How does a small protein grip a surface that mixes exposed backbone, small side chains and scattered charges? Water already satisfies the polar groups, so a binder must offer them new partners while burying what nonpolar surface it can. That is the problem at this site on a thioredoxin-dependent peroxiredoxin from Actinomycetota. The structures here are computed, and every effect on binding is a prediction rather than a measurement.

Target: MRSVVAVGEEAPDFDLLGVDGATGVAGRWCLSDHRGAPVVVLFYPGDSSPVCRRQLGEYTEGISAFSQLDAVVLAVSHQSPASHRRFAERSGGFAFPLLSDSDKAVAREWGVLGLLDLYRRCSFVLDAAGIVRHAHRSIGPGLLYRPATEVLDVVRGLAGSDPAD

Starting minibinder: QNPPIVLLGKLDGNEYLIAFWAGDKDEPPRAIARRLDPKGKGRVIAVRLKLSREELKSMSDEELIKAFREAVEEDRAR

The two are predicted to dock like this:
């Protein structure tokens, strides 16, 4: 069992219930179904936080640039699909799924839990083969996040280079 | 309290599931569209609409899809 996900390693798979942030429709998302495209995985502390709303909103505002690079965005927290649906409704929709890691098993496997088993604010970029090319885990109370433009730059680097490099 | 209007519509010959959100009182409405064909799986467009909340709620499906297409073309022109 891995305790930390690091650059250069294959990301652990997951298969989670969630909702389509755009429509609120419930579904199930499996990380390995996205092989063949870059994947941005966002972990965020919770659905009621204004900082989380701002963070996920930045990715929604910028989603067209990610999509032009064939990159997929997945957002993960511990809260239920119903909570995620309400969060999207209050926030004017999100351009990606909000996934429910209700028992925090994914968070433990990816090493994104902080004090008191609370989700840290984290961003990961996986290449088309599912290999981690970028990993950022917040320090402190979770008020800071890696801006979407910085993550987009990482994805751009993948699209312009040989995956073997 | 603010569920989206969800429609099927075409853009550039591809079919999209398009969610229209009235948004916050301080922001213009937004459309978020996901491409439905297997080769476009994961492709998403998000644009702000040049509409008021009241206009969005009163428009027909065809008018909404037209507004979406126009907003996408404007966004691409920037």
């Amino acid at each position: 069992m891995r305790s930390v996900v690091a650059v250069g390693e294959e990301a652990p798979d997951f298969d989670l219930l969630g909702v389509d942030g755009a429509t609120g429709v419930a579904g199930r998302w499996c990380l390995s179904d996205h092989r063949g495209a870059p994947v941005v995985v966002l972990f965020y502390p919770g659905d009621s936080s204004p900082v989380c709303r701002r963070q996920l909103g930045e990715y929604t505002e910028g989603i067209s640039a990610f999509s032009q690079l064939d990159a997929v965005v997945l957002a993960v927290s511990h809260q239920s699909p119903a909570s995620h649906r309400r969060f999207a409704e209050r926030s004017g929709g999100f351009a990606f799924p909000l996934l429910s890691d209700s028992d925090k098993a994914v968070a433990r496997e990816w090493g994104v839990l902080g004090l008191l088993d609370l989700y840290r604010r984290c961003s990961f970029v996986l290449d088309a083969a599912g290999i981690v090319r970028h990993a950022h885990r917040s320090i402190g109370p979770g008020l800071l996040y890696r801006p979407a433009t910085e993550v987009l730059d990482v994805v751009r680097g993948l699209a312009g280079s040989d995956p073997a490099d | 309290q603010n569920p989206p209007i969800v429609l099927l519509g075409k853009l550039d010959g591809n079919e999209y599931l398009i969610a229209f959100w009235a948004g916050d009182k301080d922001e213009p409405p937004r459309a978020i569209a996901r491409r439905l064909d297997p080769k476009g799986k994961g492709r998403v467009i998000a644009v702000r609409l040049k509409l008021s909340r009241e206009e969005l709620k009163s428009m027909s499906d065809e008018e909404l899809i037209k507004a979406f297409r126009e907003a996408v073309e404007e966004d691409r022109a920037r």

The 78-residue binder lays its strands against target helices and loops. Each step makes replacements in the current lead, the best binder so far.

## Step 1: Positions 4 and 30

Would Pro4Met + Arg30Tyr bind more weakly than the starting design, or more strongly?

Prediction: Far more weakly, most likely. Binder Pro4 only grazes the target, but Arg30 forms a salt bridge with target Glu61, rests against Thr60 and hydrogen-bonds to the backbone of Gly92 and Gly93. The variant finds no reliable placement. Losing arginine's network is a plausible cause, though two things change together.

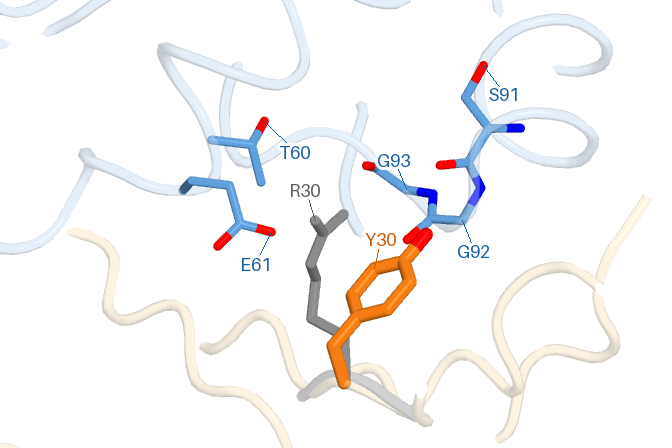
Arg30Tyr overlaid on the lead's pose, with the old side chain gray, the new one orange and target residues, including Glu61, Gly92 and Gly93, blue. These views use one predicted model apiece and draw its polar contacts as dashes; a bond that most other predictions lack is treated as absent in the text.

## Step 2: Position 12

Any binding penalty from Asp12Gly?

Prediction: Yes, a large one. Binder Asp12 sits in a loop with no lasting target contact, yet the variant has no convincing docking. The contacts do not explain this; glycine's flexibility may unsettle the loop.

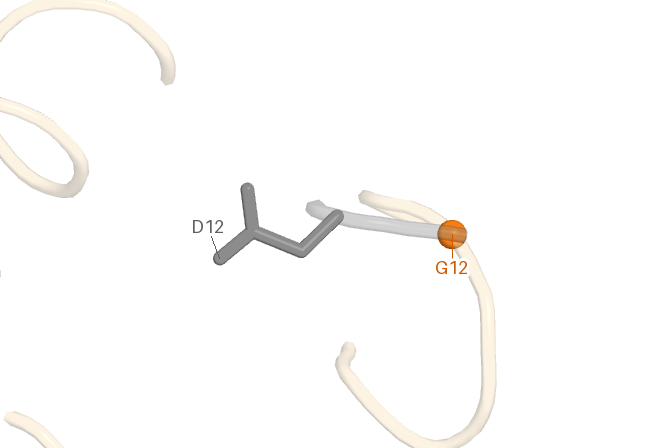
Asp12Gly overlaid on the lead's pose, with no target residue close enough to draw.

## Step 3: Positions 34 and 45

What's the likely effect of Arg34Asn + Ile45Pro?

Prediction: Likely a large loss in binding. Binder Arg34 pairs with target Asp20, while binder Ile45 brushes target Ile63 and Ser64. Afterward, no dependable complex emerges. Asparagine lacks the charge, and proline can disrupt a strand, so either could be responsible.

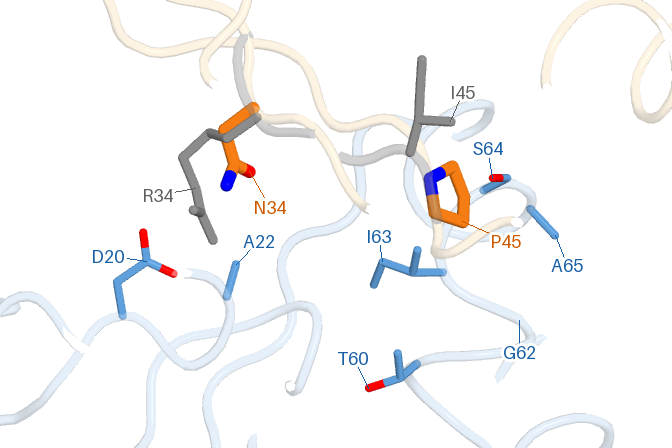
Arg34Asn + Ile45Pro overlaid on the lead's pose, near target Asp20, Ile63 and Ser64.

## Step 4: Positions 4 and 46

Would Pro4Val + Ala46Ser weaken binding or strengthen it?

Prediction: Weaken it, most likely. Binder Ala46 nestles against target Thr60, whereas serine only skims that helix, and valine loses Pro4's faint contacts. Binder Trp21 also loses target Ala88, and binder Arg30 its bond to target Gly93. A polar side chain may suit position 46 poorly, but serine is not tested alone.

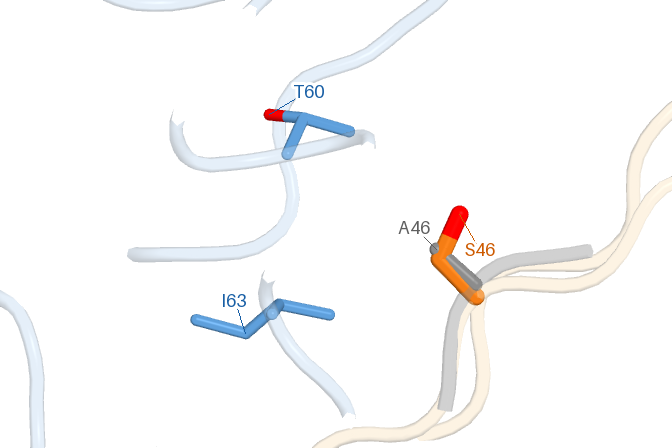
Ala46Ser beside target Thr60 and Ile63.

## Step 5: Position 30

Any binding penalty from Arg30Thr?

Prediction: Yes, a severe one. This replacement alone leaves the binder without a credible placement. Threonine is short and neutral, so it presumably cannot link target Glu61 to the Gly92 and Gly93 backbone as arginine does.

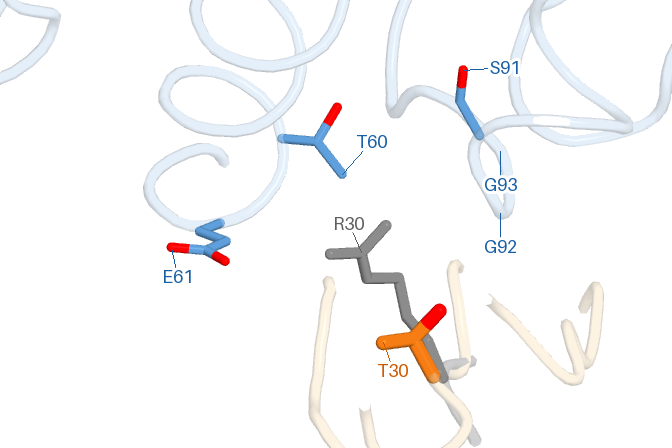
Arg30Thr with target Thr60, Glu61, Gly92 and Gly93.

## Step 6: Positions 30 and 46

What should we expect from Arg30Lys + Ala46Tyr?

Prediction: Likely a large loss in binding. The lead's contacts with target Thr60, Glu61, Gly92 and Gly93 give way to an uncertain arrangement. Lysine keeps the charge but lacks arginine's broad array of hydrogen-bond donors, and tyrosine may crowd the target helix. We cannot separate the two.

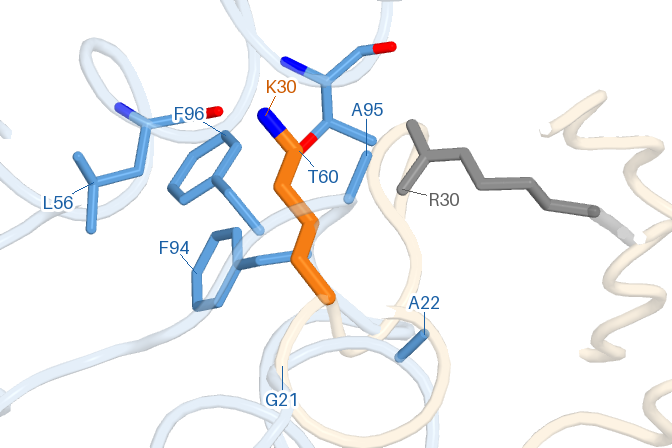
Arg30Lys overlaid on the lead's pose, with target residues including Thr60, Phe94 and Ala95.

## Step 7: Position 21

Would Trp21Gln bind more weakly than the current lead, or more strongly?

Prediction: Much more weakly, most likely. From its strand, binder Trp21 hydrogen-bonds to the backbone of target Ala22 and lies against Ala22, Ala88, Glu89, Gly92 and Gly93. With glutamine, the docking is unresolved. Glutamine can also donate a hydrogen bond, so the broad ring is probably what is missed.

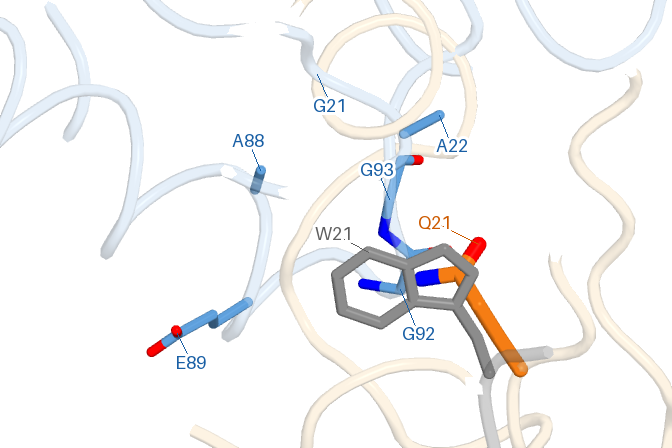
Trp21Gln overlaid on the lead's pose, near target Ala22, Ala88, Glu89 and Gly92.

## Step 8: Position 46

Any binding penalty from Ala46Leu?

Prediction: None; it's a bonus, and this variant becomes the current lead. Leucine, like alanine, sits against target Thr60. Binder Ala19 gains contact with target Thr23, while binder Arg30, Ile32 and Val44 lose target Thr60, Phe94 and Ala95, respectively. The larger nonpolar side chain may fill the space beside the helix better.

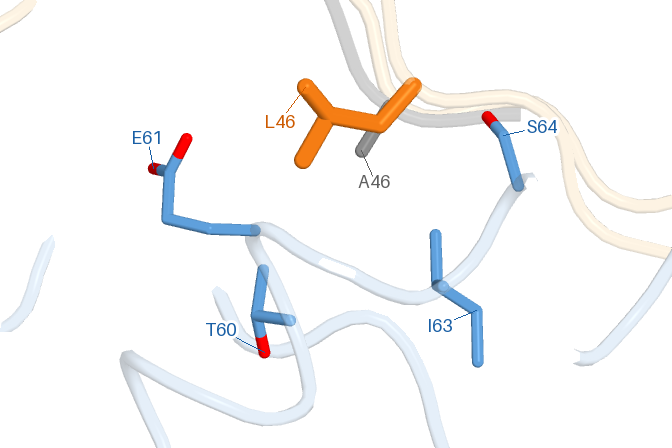
Ala46Leu beside target Thr60, Ile63 and Ser64.

## Step 9: Positions 44 and 48

What's the likely effect of Val44Pro + Arg48His?

Prediction: Likely a gain in binding, and both carry forward. Binder Pro44 keeps valine's contact with target Ile63 and backbone hydrogen bond to Ser67. Binder Arg48 has no steady partner in the current lead, whereas histidine hydrogen-bonds to target Glu61. Binder Arg43 gains packing against target Asp70 and Val72, and binder Ala19 loses target Thr23. A stiffer loop, the new bond or both may help.

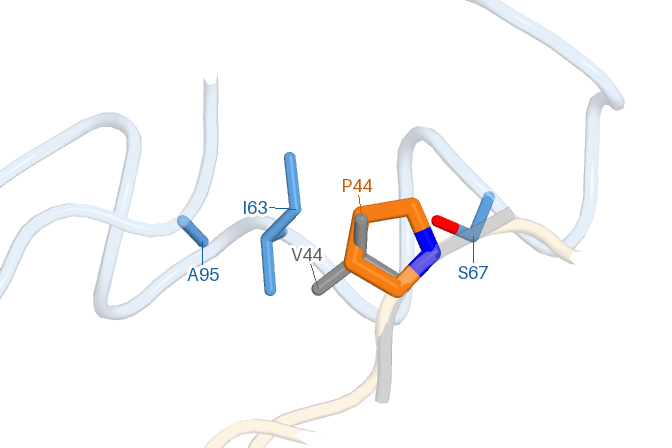
Val44Pro with target Ile63, Ser67 and Ala95.

## Step 10: Position 46

Any binding penalty from Leu46Asp?

Prediction: Yes, a heavy one. Binder Leu46 presses on target Thr60 and now makes a backbone hydrogen bond to Ser64; the aspartate variant has no trustworthy fit. Burying a charge here, near target Glu61, is probably costly.

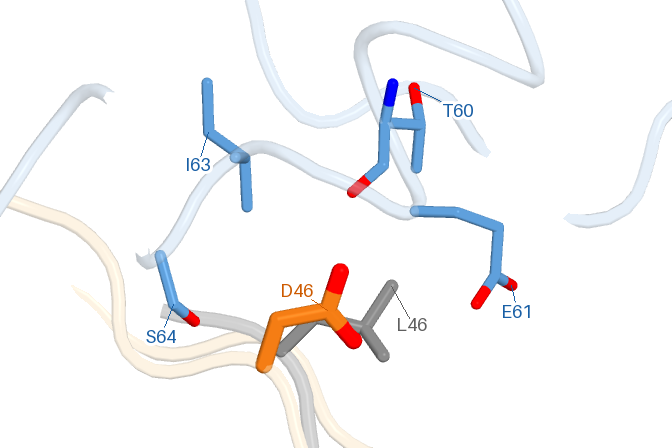
Leu46Asp overlaid on the lead's pose, beside target Thr60, Glu61 and Ser64.

## Step 11: Positions 19 and 30

What should we expect from Ala19Tyr + Arg30Met?

Prediction: Likely a large loss in binding. Binder Ala19 touches target Ala22, and binder Arg30 still links target Glu61 to the glycine backbone. The variant settles into no clear position. Methionine offers length without charge or hydrogen-bond donors, although tyrosine's bulk could also be to blame.

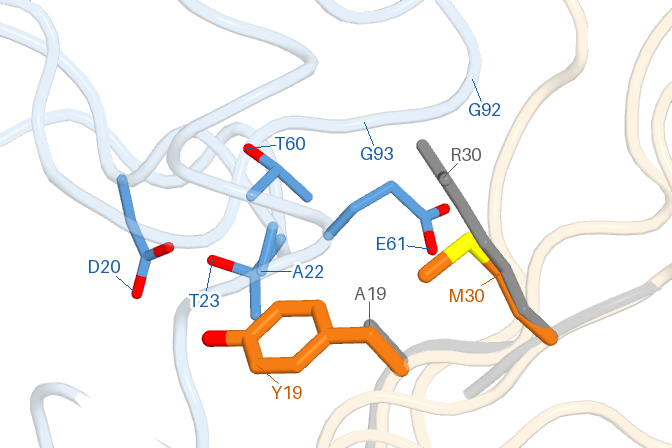
Ala19Tyr + Arg30Met overlaid on the lead's pose, near target Ala22, Glu61, Gly92 and Gly93.

## Step 12: Positions 17 and 27

Would Leu17Tyr + Glu27Lys weaken binding or strengthen it?

Prediction: Probably neither, so the current lead stays. Tyrosine gives up binder Leu17's contact with target Thr23. Binder Glu27 only grazes target Arg53 and Ser91, whereas lysine hydrogen-bonds to the Ser91 backbone. Binder Asp24 loses its salt bridge to target Arg53, so gains and losses may cancel.

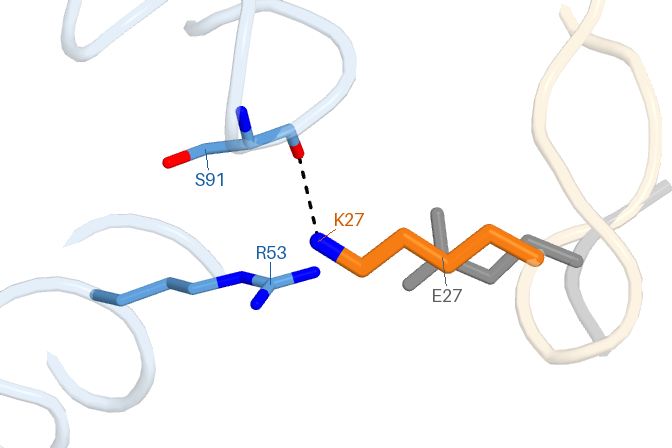
Glu27Lys with target Arg53 and Ser91.

## Step 13: Positions 8 and 27

Any binding penalty from Leu8Lys + Glu27Tyr?

Prediction: None; it's a bonus, and both join the current lead. Binder position 8, on a strand, has no stable target contact before or after. Binder Tyr27 brushes target Arg53 and Ser91 as glutamate does, and also Gly57, Glu58 and Glu61. Its neighbor Asp26 gains packing and a salt bridge with target Arg53. The loop may be better seated, but neither replacement can claim the credit alone.

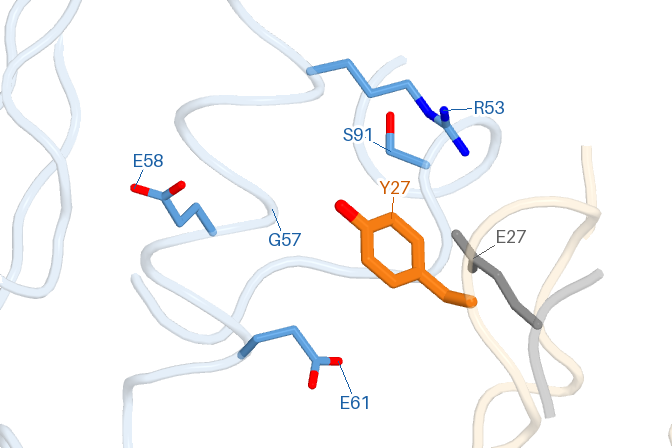
Glu27Tyr with target Arg53, Gly57, Glu58, Glu61 and Ser91.

## Step 14: Position 25

What's the likely effect of Lys25Gln?

Prediction: Likely no real change, and it is not kept. Binder Lys25 lies near the like charge of target Arg53; glutamine has no lasting contact, while binder Tyr27 settles against target Ser91. Perhaps nearby binder aspartates already offset the repulsion.

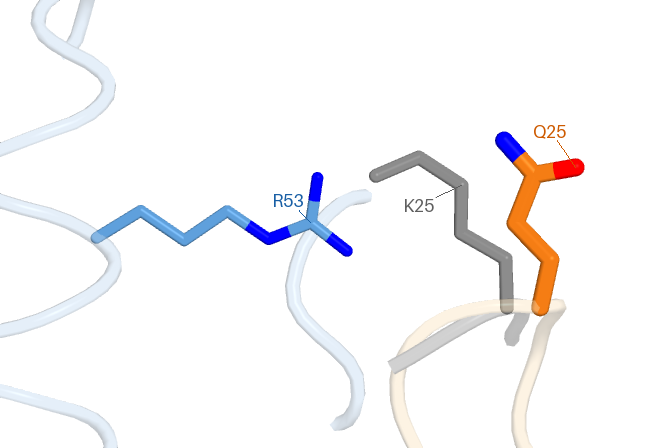
Lys25Gln near target Arg53.

## Step 15: Position 48

Would His48Trp bind more weakly than the current lead, or more strongly?

Prediction: Probably neither; they are roughly equal, and histidine stays. Tryptophan trades the hydrogen bond to target Glu61 for packing against it, and binder Asp26 loses its packing against target Arg53. The larger ring may make up for the lost bond.

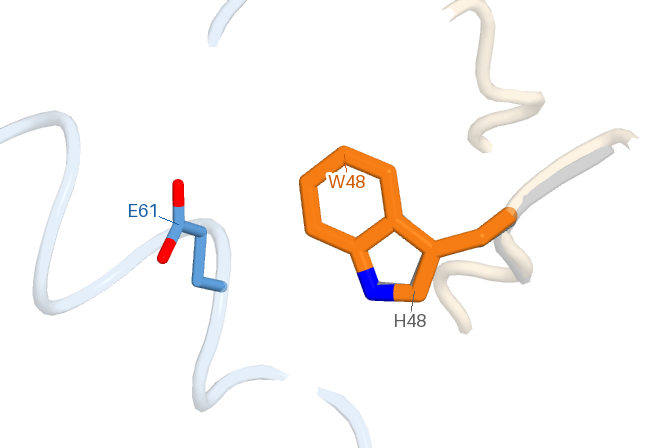
His48Trp beside target Glu61.

## What this target wants

The best design comes from step 13 and carries Leu8Lys + Glu27Tyr + Val44Pro + Ala46Leu + Arg48His. It is predicted to bind far better than the start, with a confidently modeled interface.

Final sequence: QNPPIVLKGKLDGNEYLIAFWAGDKDYPPRAIARRLDPKGKGRPILVHLKLSREELKSMSDEELIKAFREAVEEDRAR

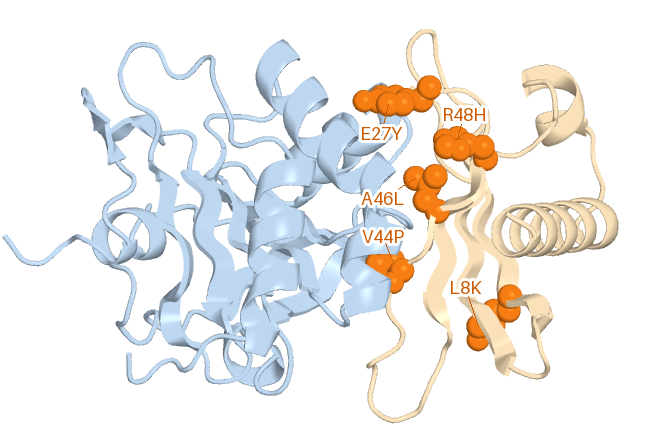
The final complex, with the target pale blue, the binder pale orange and side chains that differ from the start as orange spheres.

The predictions favor a binder built around Trp21, a broad ring covering the target's Ala22 and glycine loop; Arg30, linking that loop's backbone to target Glu61; and Leu46, a nonpolar side chain against target Thr60. Around them, the favored design pairs binder Arg34 and Arg43 with target Asp20 and Asp70, and binder Asp24 and Asp26 with target Arg53, though none of these pairs is tested alone.

Binder position 48 accepts histidine or tryptophan, while Pro44, Lys8 and Tyr27 are supported only in combinations. The predictions argue against replacing binder Trp21 or Arg30, putting a negative charge at 46, or introducing glycine at 12, even though that position has no steady contact with the target.